An aspartate on a short helix offers both its charged side chain and its backbone to an antibody Fv at this site on a bacterial DUF5615 domain-containing protein. A glycine-containing loop and a second helix supply most of the remaining surface. Every structure and effect here comes from a structure prediction model, with no binding measurements taken.

Target sequence: MKLLADENVHTGIIRGVRKAGYDIVFVPDIGFAGCDDKTILDYAKKHCLILLSGDKDFGCLIEFGTLWGRGKVILLRYRLINIDRVVKDIIKLLAQEKESFEDATSLIIVLSESGYRIHRQPARKR

Starting Fv: VH: QITLKESGPTLVKPTQTLTLTCTFSGFSFDTSNANVSWIRQPPGKALEWLASILYGGDKNYNPSLKSRLTVTKDTSKNQVVLTMTNMDPVDTATYYCARFARRKLDYWGQGTLVTVSS VL: DIQMTQSPSSLSTSVGDRVTITCRASQDIKKYLAWYQQKPGKAPKLLIYDASTLQSGVASRFSGSGSGTDFTFTISSLQPEDVATYFCQQVYGLSWTFGQGTKLEIK

Computed backbone of the complex, before any changes:
Amino acid sequence: MKLLADENVHTGIIRGVRKAGYDIVFVPDIGFAGCDDKTILDYAKKHCLILLSGDKDFGCLIEFGTLWGRGKVILLRYRLINIDRVVKDIIKLLAQEKESFEDATSLIIVLSESGYRIHRQPARKR
Amino acid sequence: QITLKESGPTLVKPTQTLTLTCTFSGFSFDTSNANVSWIRQPPGKALEWLASILYGGDKNYNPSLKSRLTVTKDTSKNQVVLTMTNMDPVDTATYYCARFARRKLDYWGQGTLVTVSS
Amino acid sequence: DIQMTQSPSSLSTSVGDRVTITCRASQDIKKYLAWYQQKPGKAPKLLIYDASTLQSGVASRFSGSGSGTDFTFTISSLQPEDVATYFCQQVYGLSWTFGQGTKLEIK
Repeated sequence: MKLLADENVHTGIIRGVRKAGYDIVFVPDIGFAGCDDKTILDYAKKHCLILLSGDKDFGCLIEFGTLWGRGKVILLRYRLINIDRVVKDIIKLLAQEKESFEDATSLIIVLSESGYRIHRQPARKR
Repeated sequence: QITLKESGPTLVKPTQTLTLTCTFSGFSFDTSNANVSWIRQPPGKALEWLASILYGGDKNYNPSLKSRLTVTKDTSKNQVVLTMTNMDPVDTATYYCARFARRKLDYWGQGTLVTVSS
Repeated sequence: DIQMTQSPSSLSTSVGDRVTITCRASQDIKKYLAWYQQKPGKAPKLLIYDASTLQSGVASRFSGSGSGTDFTFTISSLQPEDVATYFCQQVYGLSWTFGQGTKLEIK
């Protein structure tokens, strides 16, 4: 599994996830700082990347279906950022939901201090 | 050691197509999360970004020149190729290739002067 | 397109003087601004990125500050080897632009 972190993800979280062995790219590092939400999501989908986002406005677009179906997204909804805690929660999520990320065509996960909730489309039905 | 070098014609006639090659070493697309960018500078004037190409083949073009530009890569040769159509004397400039990584253009080629003249 | 306006366009001053160059963006570019030094006949050399982060190997007399739309580049004590043209560049969005440059000379 490979990740793409938008510019609102704290760099400490990116370093921690990378140290745990995951390939994670920071959007500004590849020259996409300030790009619109559709461009970033389309890039993530094209390159089979799981988008990691802390952006509230982007998350609203995803949750309310405007950008639904465009890829696999983890939305960070922490009230207080504890970098070590967020990194552990992401790593646990990626490990526990590995098959969900591999099987889904689109997937929305909201991650917070209280755990996570998941939305996914069935791969074969309907 | 990271290096980039531009090669191609130094004289082009108006309406012709310019093709420039950037040959780089000391990094590869697939191991550095870098992209290669093309920038030009008319004599005595400002730098102008032209295009970039990422490791995955994704391309960005200066919107004012997009209809005239094509950028491609050959990862086996560590090369990026810029093509610019319908050259005009106002396109006379030094053309650079440079590496973009971690929010900056950190390594530049020496540049090649391309003169567009009849 | 984001326009980058540099000021002044040229500057002549003495060794040891403090030099200040400004760059203004036509819209908010947050911290995504770089400063380059270019000597005659040479490619640009990166000095500063993220508005204020000094590139490795660059002398500590160079510094940058600012965010949003207004940015400042400073040489704390001008040296003879600092004669060059200095450019700002924004790396925000899909189209990157440079300032027009500031030519720095020594009296």

Numbering runs sequentially along each chain. Each variant is compared with the parent sequence, meaning the best design up to that point.

What does heavy-chain R103→W do in CDR-H3? It is predicted to weaken binding. The arginine lies against target P28 and D29 and forms a salt bridge with D29, whereas the variant cannot be placed reliably. Tryptophan offers bulk without charge, so the missing ion pair is a likely cause.

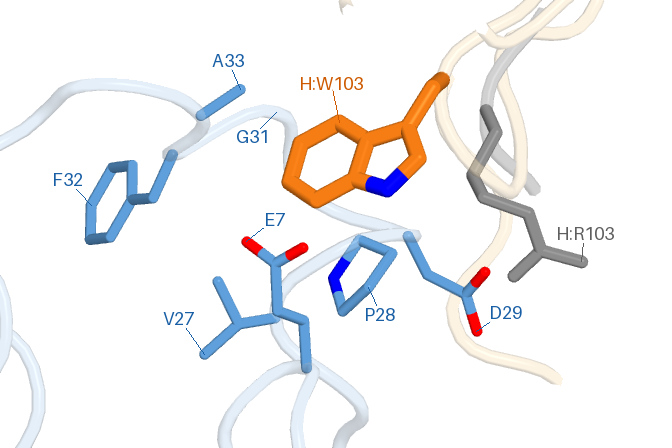
Heavy-chain R103→W near target P28 and D29, with the old side chain gray, the new one orange and target residues blue. Dashes in these pictures mark polar contacts in a single prediction; the text goes by what most predictions agree on, which may be fewer bonds.

How does heavy-chain F100→T, in the same loop, fare? Predicted affinity falls sharply. The phenylalanine ring covers target I30 and G31, and with threonine the model finds no dependable arrangement. Glycine leaves the backbone open to a flat ring, a fit that a small polar side chain probably cannot reproduce.

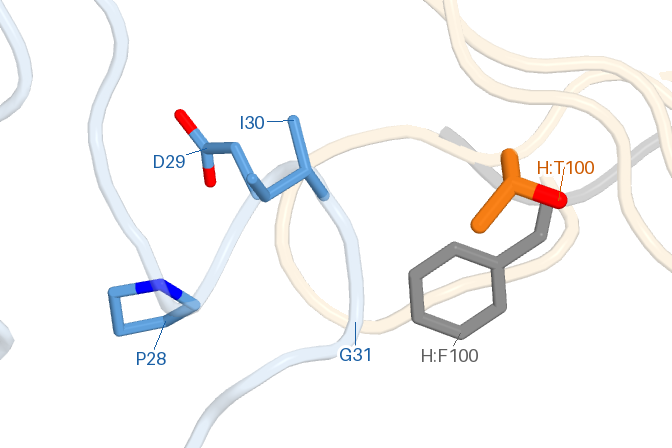
Heavy-chain F100→T beside target I30 and G31.

What about heavy-chain G56→T in CDR-H2? This replacement is predicted to strengthen binding and joins the parent sequence. Glycine only grazes target H47 on the second helix, while threonine rests against it. The added side chain plausibly fills space at the edge of the interface.

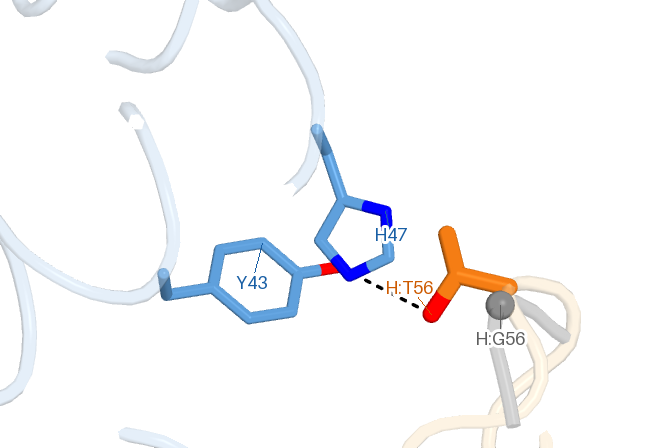
Heavy-chain G56→T with target Y43 and H47.

What follows from heavy-chain R102→E in CDR-H3? Predicted affinity rises, and the glutamate is carried forward. Both residues make the same backbone-to-backbone hydrogen bond with target D29, and elsewhere light-chain Y92 loses a contact with target A33. These contacts do not explain the gain.

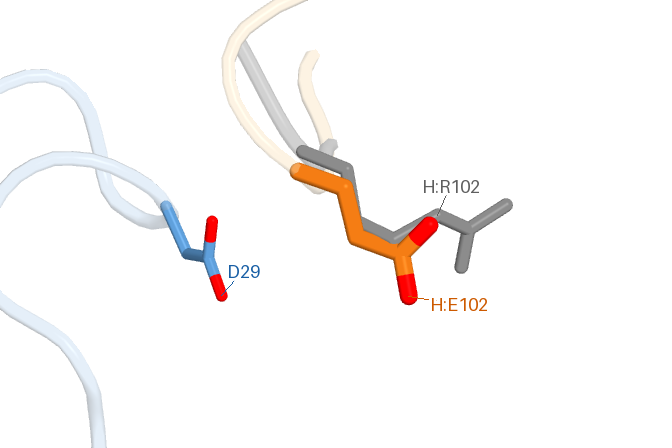
Heavy-chain R102→E beside target D29.

How does heavy-chain V36→I in CDR-H1 compare? Predicted affinity is essentially unchanged, so valine stays. Neither residue keeps a steady contact with the target, and the extra carbon appears to be tolerated without adding anything.

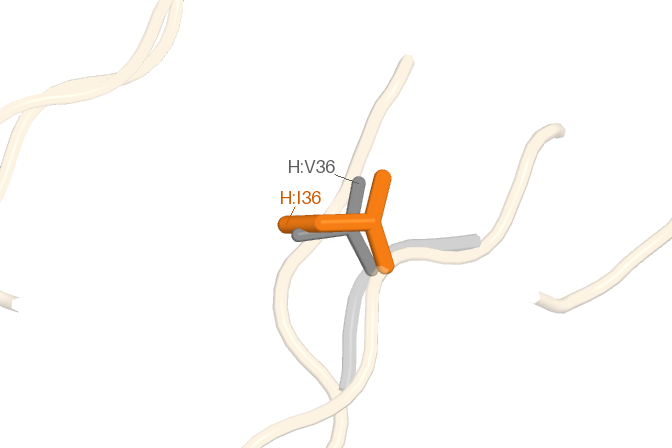
Heavy-chain V36→I, with no target residue near enough to draw.

What happens with heavy-chain D58→S in CDR-H2? It is predicted to weaken binding greatly. The aspartate sits against target Y43 and H47, forms a salt bridge with K46 and hydrogen-bonds to H47. The variant's placement is uncertain, but a shorter, neutral serine presumably cannot maintain that whole network.

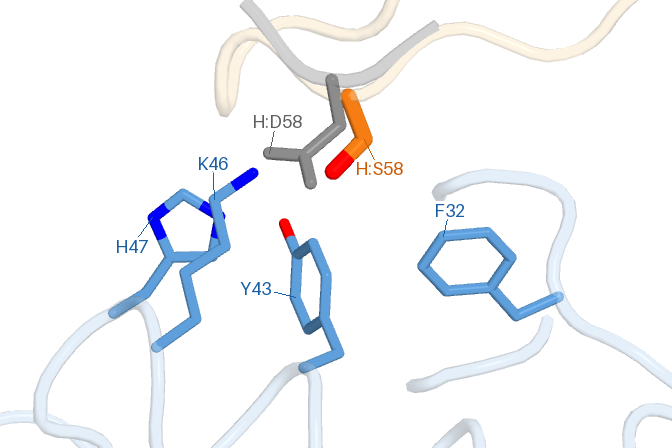
Heavy-chain D58→S laid onto the parent's pose, near target Y43, K46 and H47.

And heavy-chain L54→W, also in CDR-H2? Predicted affinity falls. Leucine nestles against target F32 and Y43. Tryptophan keeps F32 and hydrogen-bonds to the backbone of target I30, but the Y43 contact disappears, as does the bond from heavy-chain N35 to I30. The large ring may fit this hydrophobic patch less well than leucine.

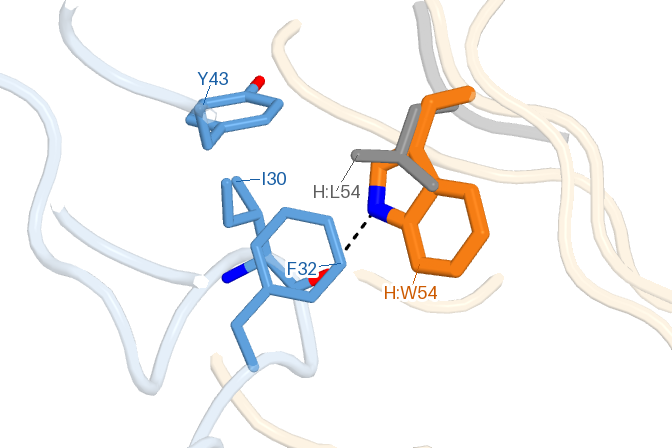
Heavy-chain L54→W among target I30, F32 and Y43.

What is the effect of heavy-chain D58→L? There is a large fall in predicted affinity, and no trustworthy model of the complex emerges. Leucine branches much as aspartate does, yet can neither pair with target K46 nor hydrogen-bond to H47. Together with the serine variant, this suggests that the carboxylate itself matters.

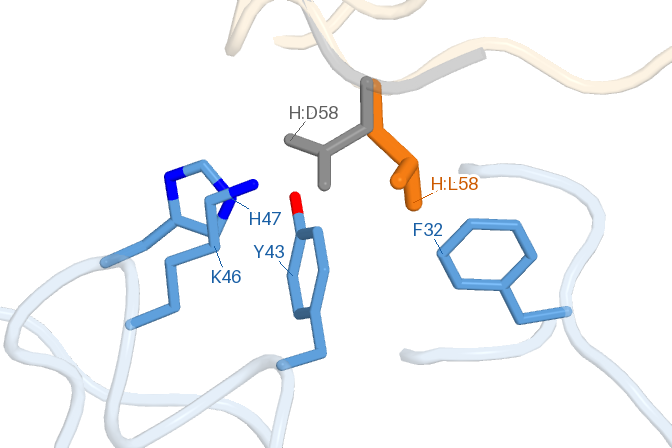
Heavy-chain D58→L near target Y43, K46 and H47.

Where does light-chain Y92→I in CDR-L3 leave the design? Predicted affinity holds about level, and the parent sequence keeps tyrosine. Either residue leans on target G34 in the loop, so this contact seems to need neither an aromatic ring nor a hydroxyl.

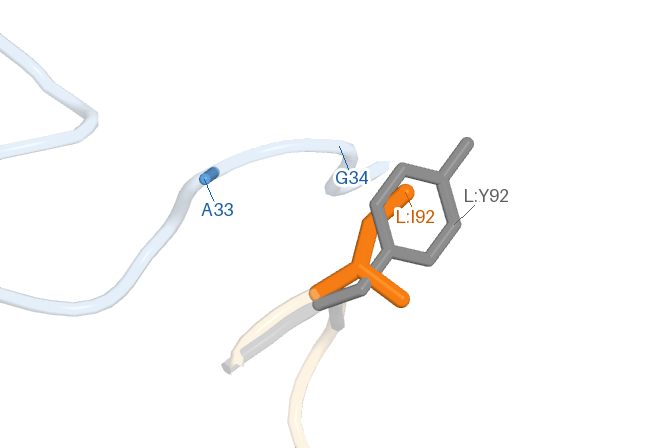
Light-chain Y92→I beside target A33 and G34.

What does light-chain Y32→D do in CDR-L1? Predicted affinity falls steeply. In the parent sequence, tyrosine lies against target P28 and A33 and hydrogen-bonds to E7, while the variant has no well-defined binding position. Aspartate removes the ring from two nonpolar neighbours and would put negative charge near E7, and either could contribute.

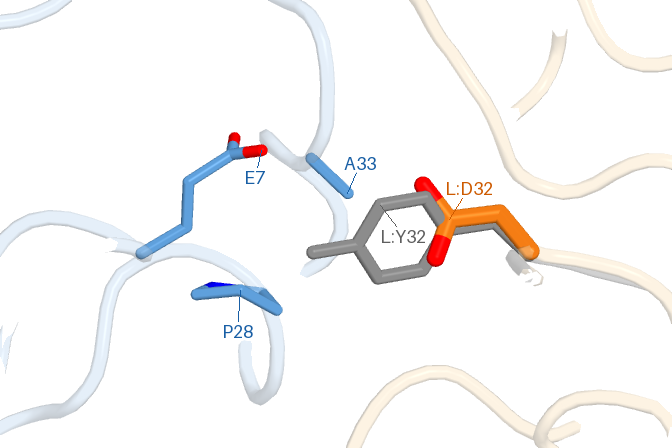
Light-chain Y32→D laid onto the parent's pose, with target E7, P28 and A33.

How does heavy-chain R103→N fare? The replacement is predicted to weaken binding severely. Asparagine still touches target P28, but the salt bridge to D29 is gone, along with the backbone bond between heavy-chain E102 and D29. A new hydrogen bond from heavy-chain T56 to target Y43 does not compensate. The arginine may therefore also steady its own loop against the target.

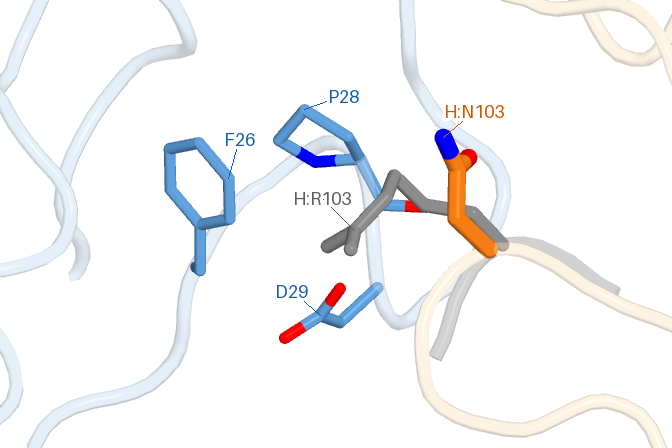
Heavy-chain R103→N near target F26, P28 and D29.

What about heavy-chain E102→K? Predicted affinity stays about the same, and glutamate is retained. Lysine preserves the backbone bond to target D29 and adds some packing against it. Since opposite charges do equally well, the earlier gain is unlikely to come from negative charge and may reflect some drawback particular to arginine.

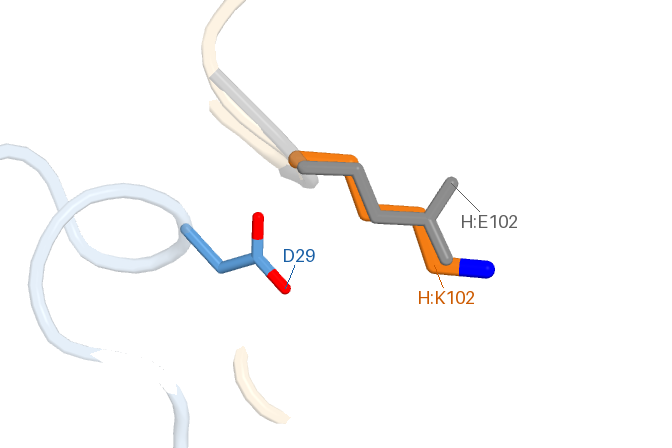
Heavy-chain E102→K beside target D29.

What comes of heavy-chain Y55→V in CDR-H2? It is predicted to weaken binding. Tyrosine brushes target V25, I30 and Y43, whereas valine makes no lasting contact, although light-chain Y92 regains its contact with target A33. Several light touches from a long aromatic side chain may add up to something useful.

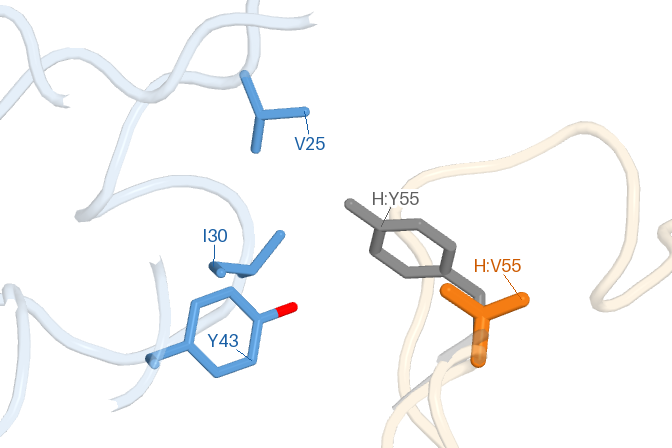
Heavy-chain Y55→V with target V25, I30 and Y43.

How does heavy-chain R103→I compare? Predicted affinity falls far below that of the parent sequence. Arginine's contacts with target P28 and D29 give way to an uncertain arrangement. Isoleucine might suit a proline neighbour, but like tryptophan and asparagine it lacks the positive charge that D29 appears to call for.

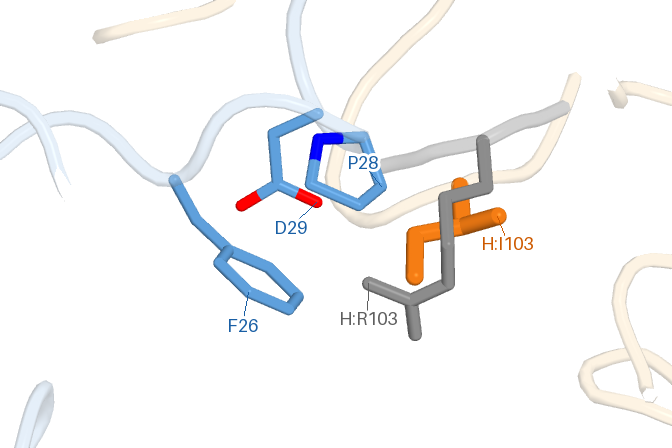
Heavy-chain R103→I near target F26, P28 and D29.

What happens with heavy-chain T56→N? Predicted affinity falls. Asparagine keeps threonine's contact with target H47 and adds a hydrogen bond to Y43, so the contacts alone do not account for the result. In general, a new hydrogen bond need not repay the cost of taking polar groups out of water.

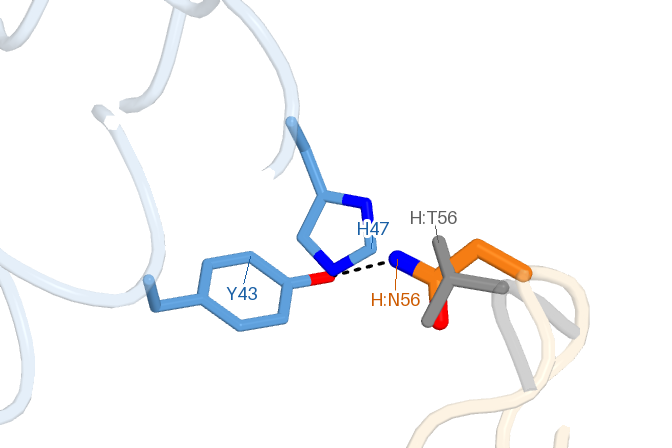
Heavy-chain T56→N with target Y43 and H47.

And heavy-chain N35→S in CDR-H1? It is predicted to strengthen binding, and serine enters the parent sequence. Asparagine hydrogen-bonds to the backbone of target I30, while serine has no persistent target contact. Losing a bond does not explain the improvement, though a smaller residue might give its neighbours room to settle.

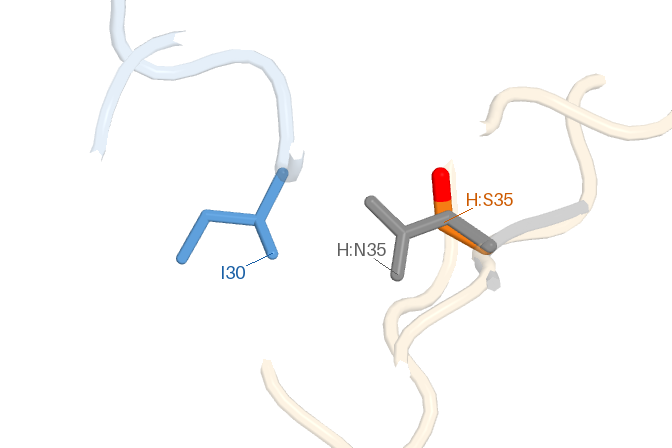
Heavy-chain N35→S near target I30.

What does heavy-chain D58→S do with heavy-chain S35 in place? Predicted affinity falls, though less steeply than before, and aspartate stays. Serine keeps the packing against target Y43 and the hydrogen bond to H47, but loses the K46 salt bridge and the packing against H47. Hydrogen bonds appear from heavy-chain T56 to target Y43 and from light-chain Y32 to target E7 without making up the difference, which again points to the charge pair.

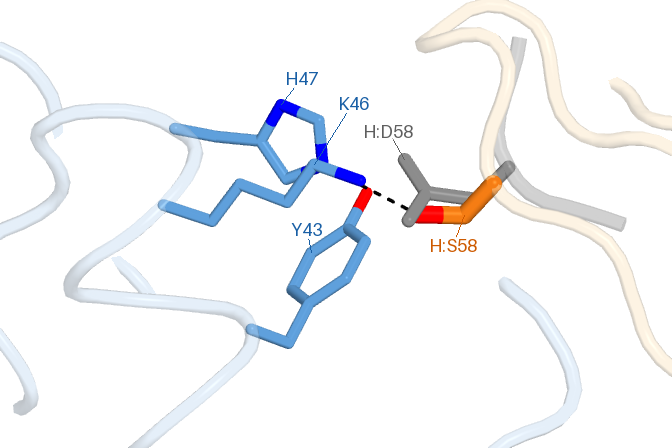
Heavy-chain D58→S beside target Y43, K46 and H47.

Which variant ranks best overall? It combines heavy-chain N35→S, G56→T and R102→E with an unchanged light chain. Its predicted affinity is far above that of the starting Fv, and its interface is modelled with confidence.

Final Fv: VH: QITLKESGPTLVKPTQTLTLTCTFSGFSFDTSNASVSWIRQPPGKALEWLASILYTGDKNYNPSLKSRLTVTKDTSKNQVVLTMTNMDPVDTATYYCARFAERKLDYWGQGTLVTVSS VL: DIQMTQSPSSLSTSVGDRVTITCRASQDIKKYLAWYQQKPGKAPKLLIYDASTLQSGVASRFSGSGSGTDFTFTISSLQPEDVATYFCQQVYGLSWTFGQGTKLEIK

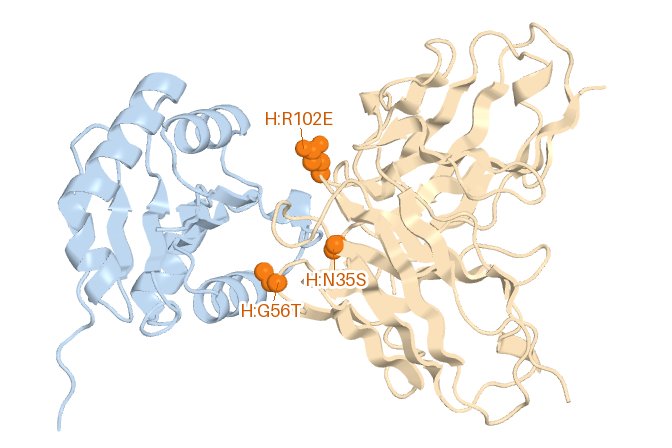
The whole final complex, with the target pale blue, the binder pale orange and side chains that differ from the start as orange spheres.

What does this target want from a binder? The predictions favor two charge pairs, heavy-chain R103 with target D29 and heavy-chain D58 with target K46. They also favor aromatic rings over the short helix and loop, with heavy-chain F100 on target I30 and G31 and light-chain Y32 on target P28 and A33. Among the heavy-chain residues compared, they prefer leucine at 54, tyrosine at 55, threonine at 56 and a small serine at 35.

There is more latitude at heavy-chain 102, which bonds through its backbone and does comparably with glutamate or lysine, and at light-chain 92, which accepts tyrosine or isoleucine. Light-chain K30, G93, L94 and W96 also contact the target, but no variant tests them. The predictions argue against neutralizing heavy-chain 58 or 103, removing the favored rings, putting tryptophan at heavy-chain 54, or assuming that an extra hydrogen bond makes a better design.